The target is Ribonuclease VapC from Cellulomonas.

Target sequence: MTTTDPLWLLDVNVLMALAHPSHVHHGAAHAWFATVTAFATTALTETGLLRLSMNPAVTGQQISPSAALGLLSAIRALPAHRSVSDGASLAAPAIISTPAGYKQVTDLHLVNLAATSDAVLVTFDSRLANALHPDDRRHVHVLSPVAP

Starting binder sequence: MEKEKLKNSLQLIKLYYKDQLKQMLENAKSEEERERIFRELKEKFQKAIERLVKAAEEGGKDAKEFVEKFEKIVEEFVKEFENFYEELKKKFK

Predicted complex (target, then binder):
């Protein structure tokens, strides 16, 4: 079989779902992840994973900085992992969509980075995809919250 | 091919629970509390492994073969977790 799977750039919410068994989407994330041949992180999503993992309002438990770094290290050590350098800019974008306000800037940056890296941004957030110009939606893959 | 992807998921779940065990044992105040923590995390770990392996069995051909493979995988990961606990215990004197 010679199907070419895209490089899956994981949004922070997907990384959180994979890393934390208590996450509501944990099962769905891992069911999908079992099909993945290559996935990517970038500095921004890695930083988001660290910050959210240490926030007990998000995780429901105390996770130390060393434990959070351990989770990140484990993800980066997986054979399917690739690093994507973040050299993209919304000042010279590959995408058509523009931010409607300050709350969309990070999401749009990640979509633009995926587009410039020959990758597809993977997220549970359907609202992100719905807010994009239709021609940009090919750069995003929205995961179903239901495990098969 | 699905076995290779399942390996990544199993590895991530394994590392999560090993890190959680280490953190919780370091904060525990007694050997009794450490044993309770280990039993609770081992149960959660086993269930997580069982759930993932069960989801992957759809590719198999023989129910007996699936049961044997499933049990062996779960046993291997649970034994590794137990060995990790025994190694951590050495650090608490």
């Amino acid at each position: 079989m010679t199907t070419t799977d895209p490089l899956w750039l994981l949004d922070v919410n997907v990384l959180m779902a994979l890393a934390h068994p208590s996450h509501v989407h944990h099962g769905a994330a891992h069911a999908w992840f079992a099909t993945v041949t290559a996935f990517a992180t970038t500095a921004l999503t890695e930083t988001g994973l660290l910050r959210l993992s240490m926030n007990p309002a998000v995780t429901g438990q105390q996770i130390s900085p060393s434990a959070a770094l351990g989770l990140l290290s484990a993800i980066r050590a997986l054979p399917a992992h690739r690093s994507v350098s973040d050299g993209a800019s919304l000042a010279a974008p590959a995408i058509i969509s523009t931010p409607a306000g300050y709350k969309q800037v990070t999401d749009l940056h990640l979509v633009n980075l995926a587009a410039t890296s020959d990758a597809v941004l993977v997220t549970f957030d359907s609202r992100l995809a719905n807010a994009l110009h239709p021609d940009d939606r090919r750069h995003v893959h929205v995961l179903s919250p239901v495990a098969p | 091919m699905e076995k290779e992807k399942l390996k990544n998921s199993l590895q991530l779940i394994k590392l999560y629970y090993k890190d959680q065990l280490k953190q919780m044992l370091e904060n525990a105040k007694s050997e009794e509390e450490r044993e309770r923590i280990f039993r609770e995390l081992k149960e959660k770990f086993q269930k997580a492994i069982e759930r993932l392996v069960k989801a992957a069995e759809e590719g198999g051909k023989d129910a007996k073969e699936f049961v044997e493979k499933f049990e062996k995988i779960v046993e291997e990961f649970v034994k590794e977790f137990e060995n990790f606990y025994e190694e951590l215990k050495k650090k608490f004197k």

All structures and binding outcomes described here are computed predictions, not measurements.

Q: What happens with Y to F at position 16, in the binder's first helix?

A: The variant ranks worse, so the starting design remains the running best. Binder Y16 rests against target P21 and L71 and hydrogen-bonds to Q61. Phenylalanine keeps the ring but lacks the hydroxyl, which may be why no reliable binding arrangement emerges.

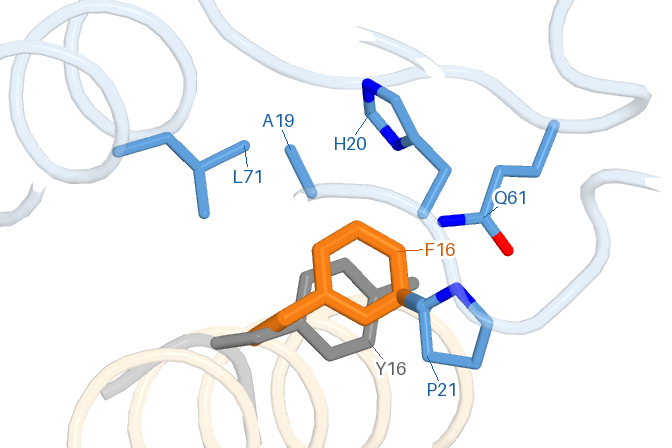
Y to F at position 16, with the old side chain gray, the new one orange, and target residues including P21, Q61 and L71 blue. Each close-up shows one of several predicted models, with close polar atoms joined by dashes; the text follows the consensus of the predictions, so the two can differ.

Q: What about K to I at position 5 in the first helix, with L to M at position 52 in the second?

A: The pair underperforms in silico and is dropped. Binder K5 lies against target A34, T35 and T37, while binder L52 only grazes target H30. The variant cannot be placed with confidence, and neither edit can be blamed alone.

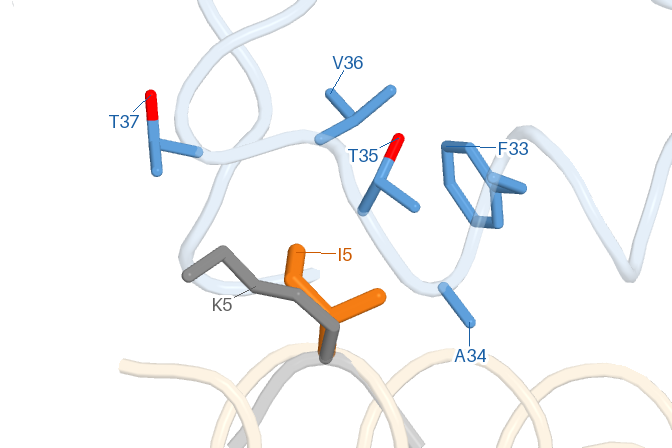
K to I at position 5, overlaid on the earlier pose beside target A34, T35 and T37.

Q: How does D to Q at position 19, in the first helix, fare?

A: Predicted affinity is higher, and this becomes the running best. Aspartate hardly reaches target A67, whereas the longer, uncharged glutamine settles against it, plausibly a better match for a nonpolar patch. Elsewhere, binder N8 meets target F33 and binder Q23 hydrogen-bonds to the backbone of target S64, although binder K5 loses its packing with target A34 and T35.

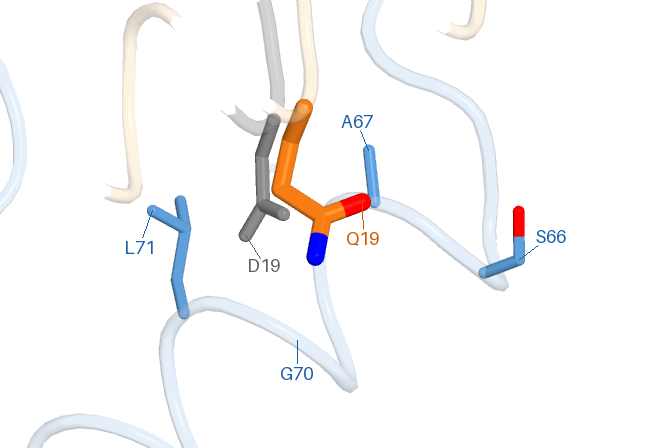
D to Q at position 19, near target A67, G70 and L71.

Q: With binder Q19 in place, what does Y to F at position 16 do?

A: It ranks far worse and is discarded. The tyrosine here contacts target H20, P21 and L71 and still bonds to Q61. Removing its hydroxyl again leaves the pose uncertain, suggesting that this hydrogen bond helps anchor the helix.

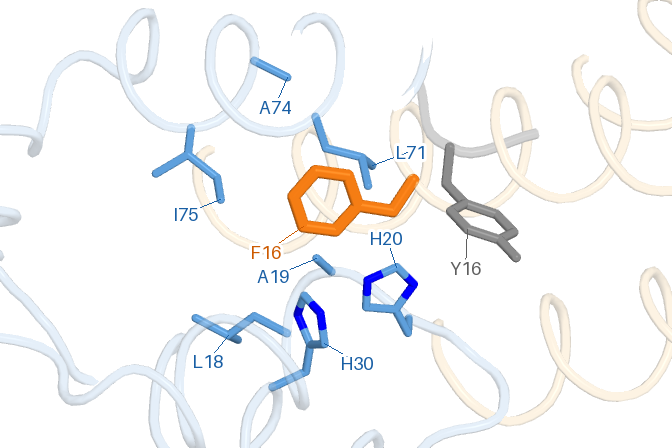
Y to F at position 16, near target A19, H20 and L71.

Q: What follows from L to Y at position 15, in the first helix?

A: The edit is predicted to be tolerated, ranking about the same, and is not kept. Leucine touches target A74, and tyrosine extends to G70 and L71 as well. However, binder Q19 loses target A67, which may offset the gain.

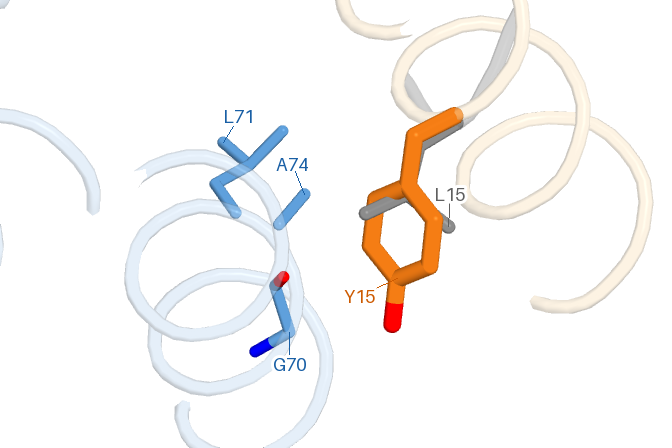
L to Y at position 15, beside target G70, L71 and A74.

Q: And I to V at position 13, in the same helix?

A: This is predicted to be harmless but no improvement, so the running best stands. Both side chains only skim target H26, so trimming a carbon probably costs little.

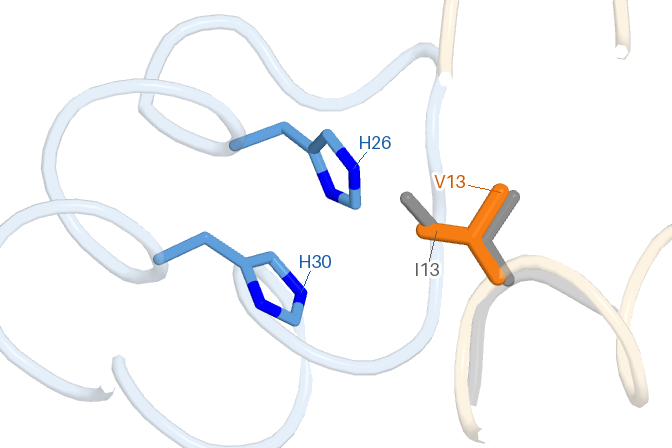
I to V at position 13, near target H26 and H30.

Q: What is the effect of L to I at position 12, in the first helix?

A: Predicted affinity is lower, and leucine stays. Leucine sits against target A74, I75 and L78; isoleucine keeps L78 but shifts to H30 and F33. Binder Y16 also loses target L71, though binder K5 and Q19 gain contacts. Branching next to the backbone may fit this hydrophobic site poorly.

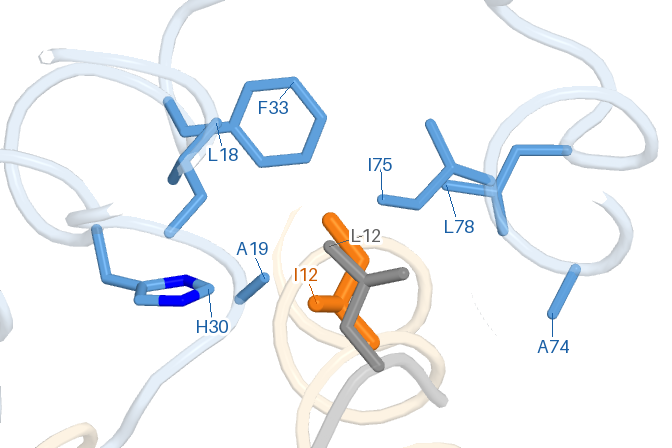
L to I at position 12, among target H30, F33, A74, I75 and L78.

Q: How does Q to R at position 19 compare?

A: It is predicted to be very damaging, so glutamine is retained. The contact with target A67 gives way to an unresolved pose. Since glutamine outranks both aspartate and arginine, this spot may prefer an uncharged side chain of moderate length.

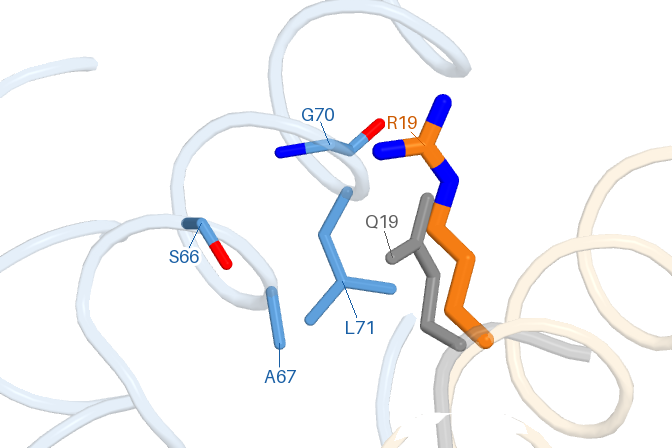
Q to R at position 19, near target S66, A67 and G70.

Q: What comes of pairing S to L at position 9 with L to Y at position 12?

A: This step underperforms badly in silico, and both first-helix edits are dropped. Leucine cannot form the hydrogen bond that binder S9 makes to target H30, and tyrosine brings bulk and a hydroxyl to the site by target A74, I75 and L78. Either could explain why no dependable complex is predicted.

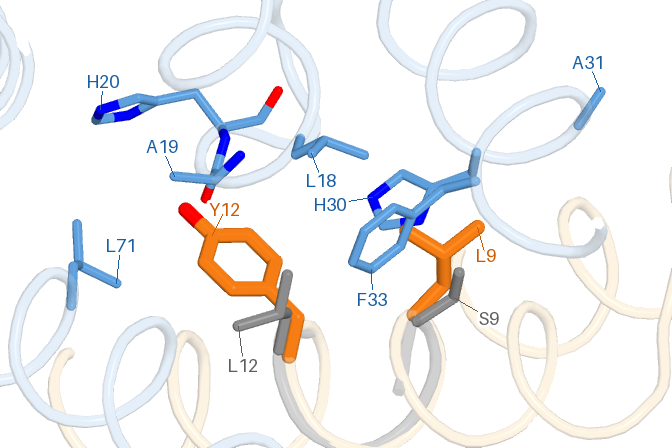
S to L at position 9 and L to Y at position 12, overlaid on the earlier pose near target L18, H30 and F33.

Q: What about K to F at position 5 with N to Y at position 8, both early in the first helix?

A: Predicted affinity is much lower, and neither is kept. In the running best, binder K5 just brushes target A34, while binder N8 lies against target F33 and L78. The rings may crowd this end, but the variant's placement is too uncertain to tell.

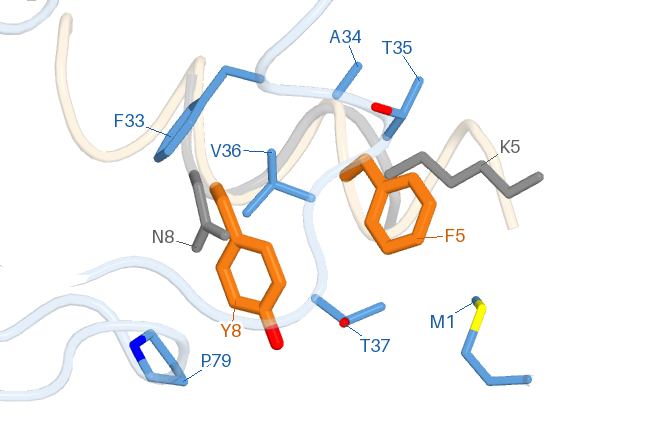
K to F at position 5 and N to Y at position 8, near target F33, A34 and P79.

Q: How does Y to N at position 16 turn out?

A: It is predicted to be very harmful, and tyrosine remains. No convincing pose is found. Asparagine can form hydrogen bonds, but it is probably too short to reach target Q61 and has no ring to cover H20, P21 and L71.

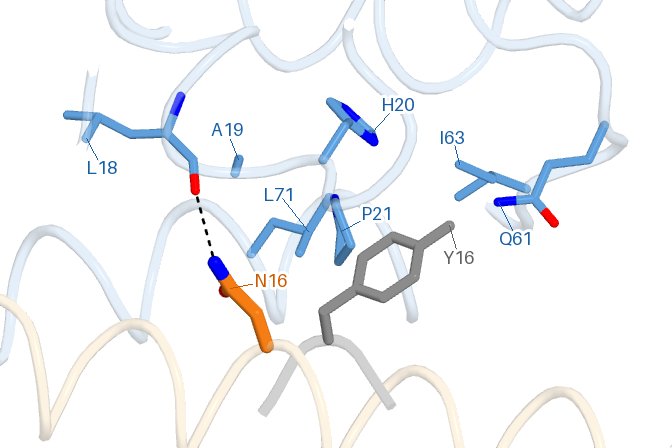
Y to N at position 16, near target H20, P21, Q61 and L71.

Q: What happens with K to R at position 5 plus L to Y at position 52?

A: The pair ranks worse and is set aside. Arginine lies more closely than lysine against target A34 and T35, and tyrosine keeps leucine's contact with target H30 while adding a hydrogen bond to its backbone. Binder N8 loses target F33, but the contacts do not clearly explain the decline.

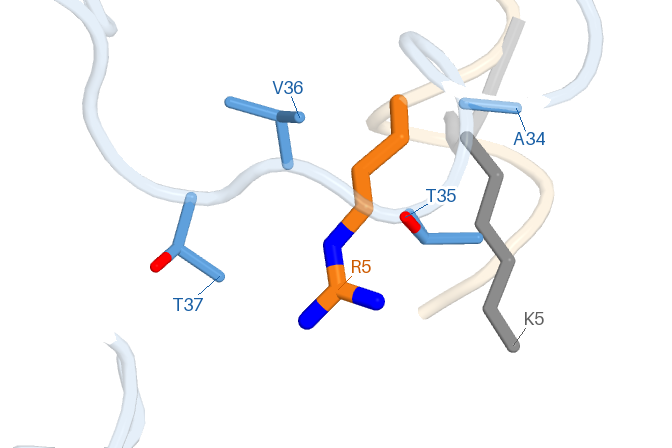
K to R at position 5, beside target A34 and T35.

Q: What does Q to M at position 20, in the first helix, do?

A: It outperforms the running best in silico and is carried forward. Glutamine's hydrogen bond to target Q61 is exchanged for methionine's contact with target I63, and binder K5 regains target A34. Covering a hydrophobic side chain may be worth more here than a polar bond that competes with water.

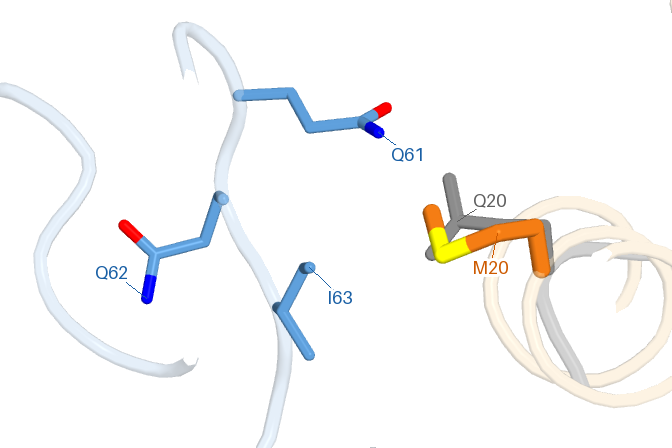
Q to M at position 20, beside target Q61, Q62 and I63.

Q: And Y to I at position 17, a helical turn earlier?

A: Predicted affinity is far lower, so the edit is rejected. Tyrosine leans on target P21, while isoleucine makes no lasting contact. Aromatic rings stack well against proline, and the shorter side chain probably cannot span the gap.

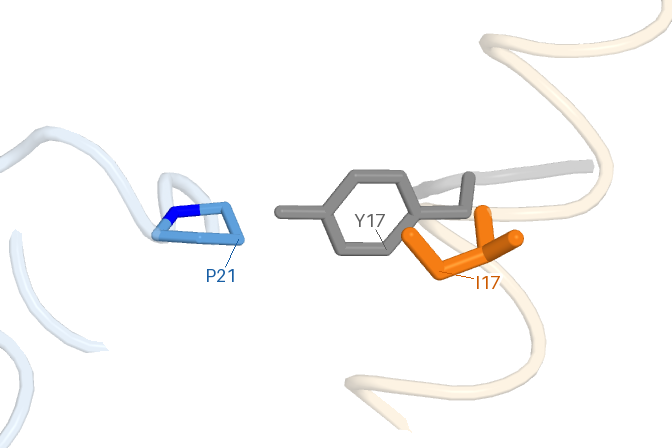
Y to I at position 17, near target P21.

Q: How does L to F at position 12 fare alongside L to A at position 15?

A: The combination is predicted to be advantageous and becomes the running best. Phenylalanine keeps leucine's contacts with target H30, I75 and L78, gives up A74, and reaches L18, A19, F33 and F39. Binder A15 only grazes target L71 and A74, and binder K5 gains a hydrogen bond to the backbone of target T35. Better filling of the hydrophobic pocket is a plausible cause, but the edits are not tested separately.

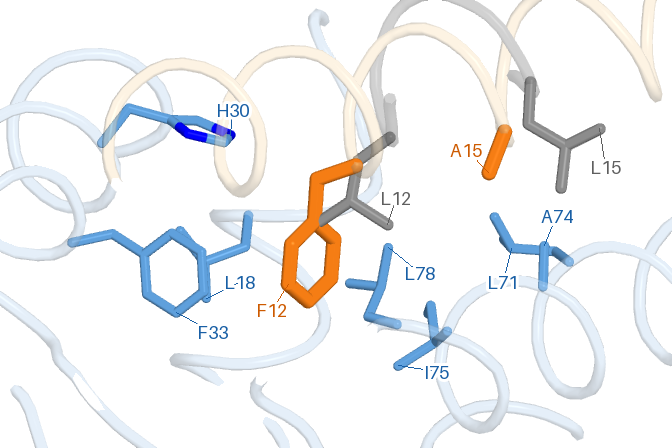
L to F at position 12 and L to A at position 15, among target L18, H30, F33, A74 and L78.

Q: What follows from A to S at position 15 with M to A at position 20?

A: This step ranks far worse, leaving the running best unchanged. Serine, like alanine before it, only skims target L71 and A74, while shortening binder M20 removes its contact with target I63. That loss seems the likelier cause, though serine's weaker helix preference could contribute.

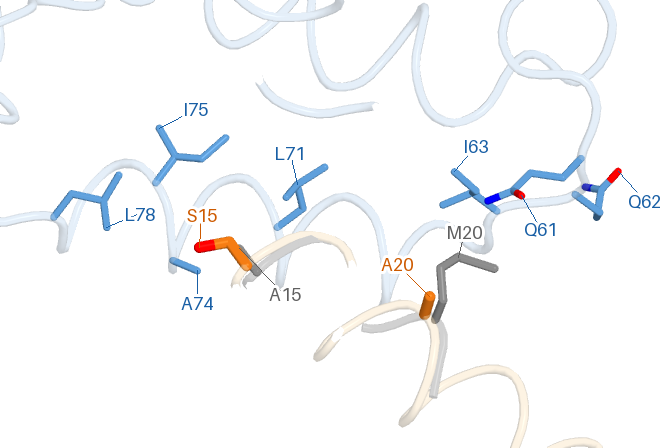
A to S at position 15 and M to A at position 20, near target I63, L71 and A74.

Q: What about Q to G at position 11 in the first helix, with A to I at position 55 in the second?

A: Together they are predicted to be helpful, and both are kept. Glycine gives up most of glutamine's contact with target L78, while isoleucine reaches target G27 and A31, where alanine had no stable contact. Binder N8 gains a hydrogen bond to the backbone of target A80, and binder S9 loses its bond to target H30. The second helix may be widening the interface, but neither edit can be credited alone.

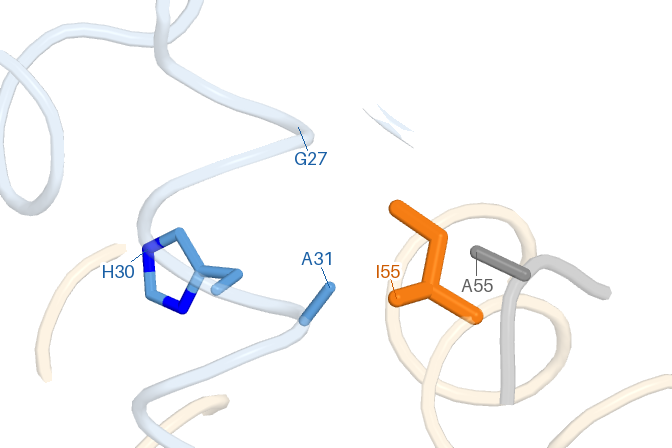
A to I at position 55, beside target G27, H30 and A31.

Q: Which design is best overall?

A: It carries Q to G at position 11, L to F at position 12, L to A at position 15, D to Q at position 19, Q to M at position 20 and A to I at position 55. It ranks far better than the start, with a confidently predicted interface.

Final binder sequence: MEKEKLKNSLGFIKAYYKQMLKQMLENAKSEEERERIFRELKEKFQKAIERLVKIAEEGGKDAKEFVEKFEKIVEEFVKEFENFYEELKKKFK

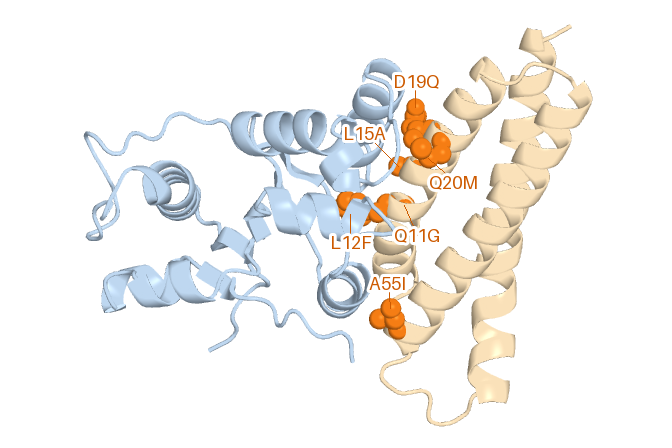
The final complex, with the target pale blue, the binder pale orange, and side chains that differ from the start as orange spheres.

Q: What does this target want from a binder?

A: The predictions favor a first helix with an aromatic center: F12 in the pocket lined by target L18, F33, F39, I75 and L78, and Y16 and Y17 against target P21, with binder Y16 also bonding to target Q61. Further along, they favor an uncharged Q19 against target A67 and a long, hydrophobic M20 against target I63.

Polar side chains hold the ends in the model, with binder K5, N8 and Q23 hydrogen-bonding to the target's backbone. From the second helix, hydrophobic L52 and I55 cover target G27, H30 and A31. Binder positions 13 and 15 appear more forgiving.

The predictions argue against losing the tyrosine at binder position 16 or 17, placing a charge at 19, or using isoleucine at 12. Shortening position 20 and replacing positions 5, 8, 9 or 52 also look unfavorable, though that evidence comes only from paired edits.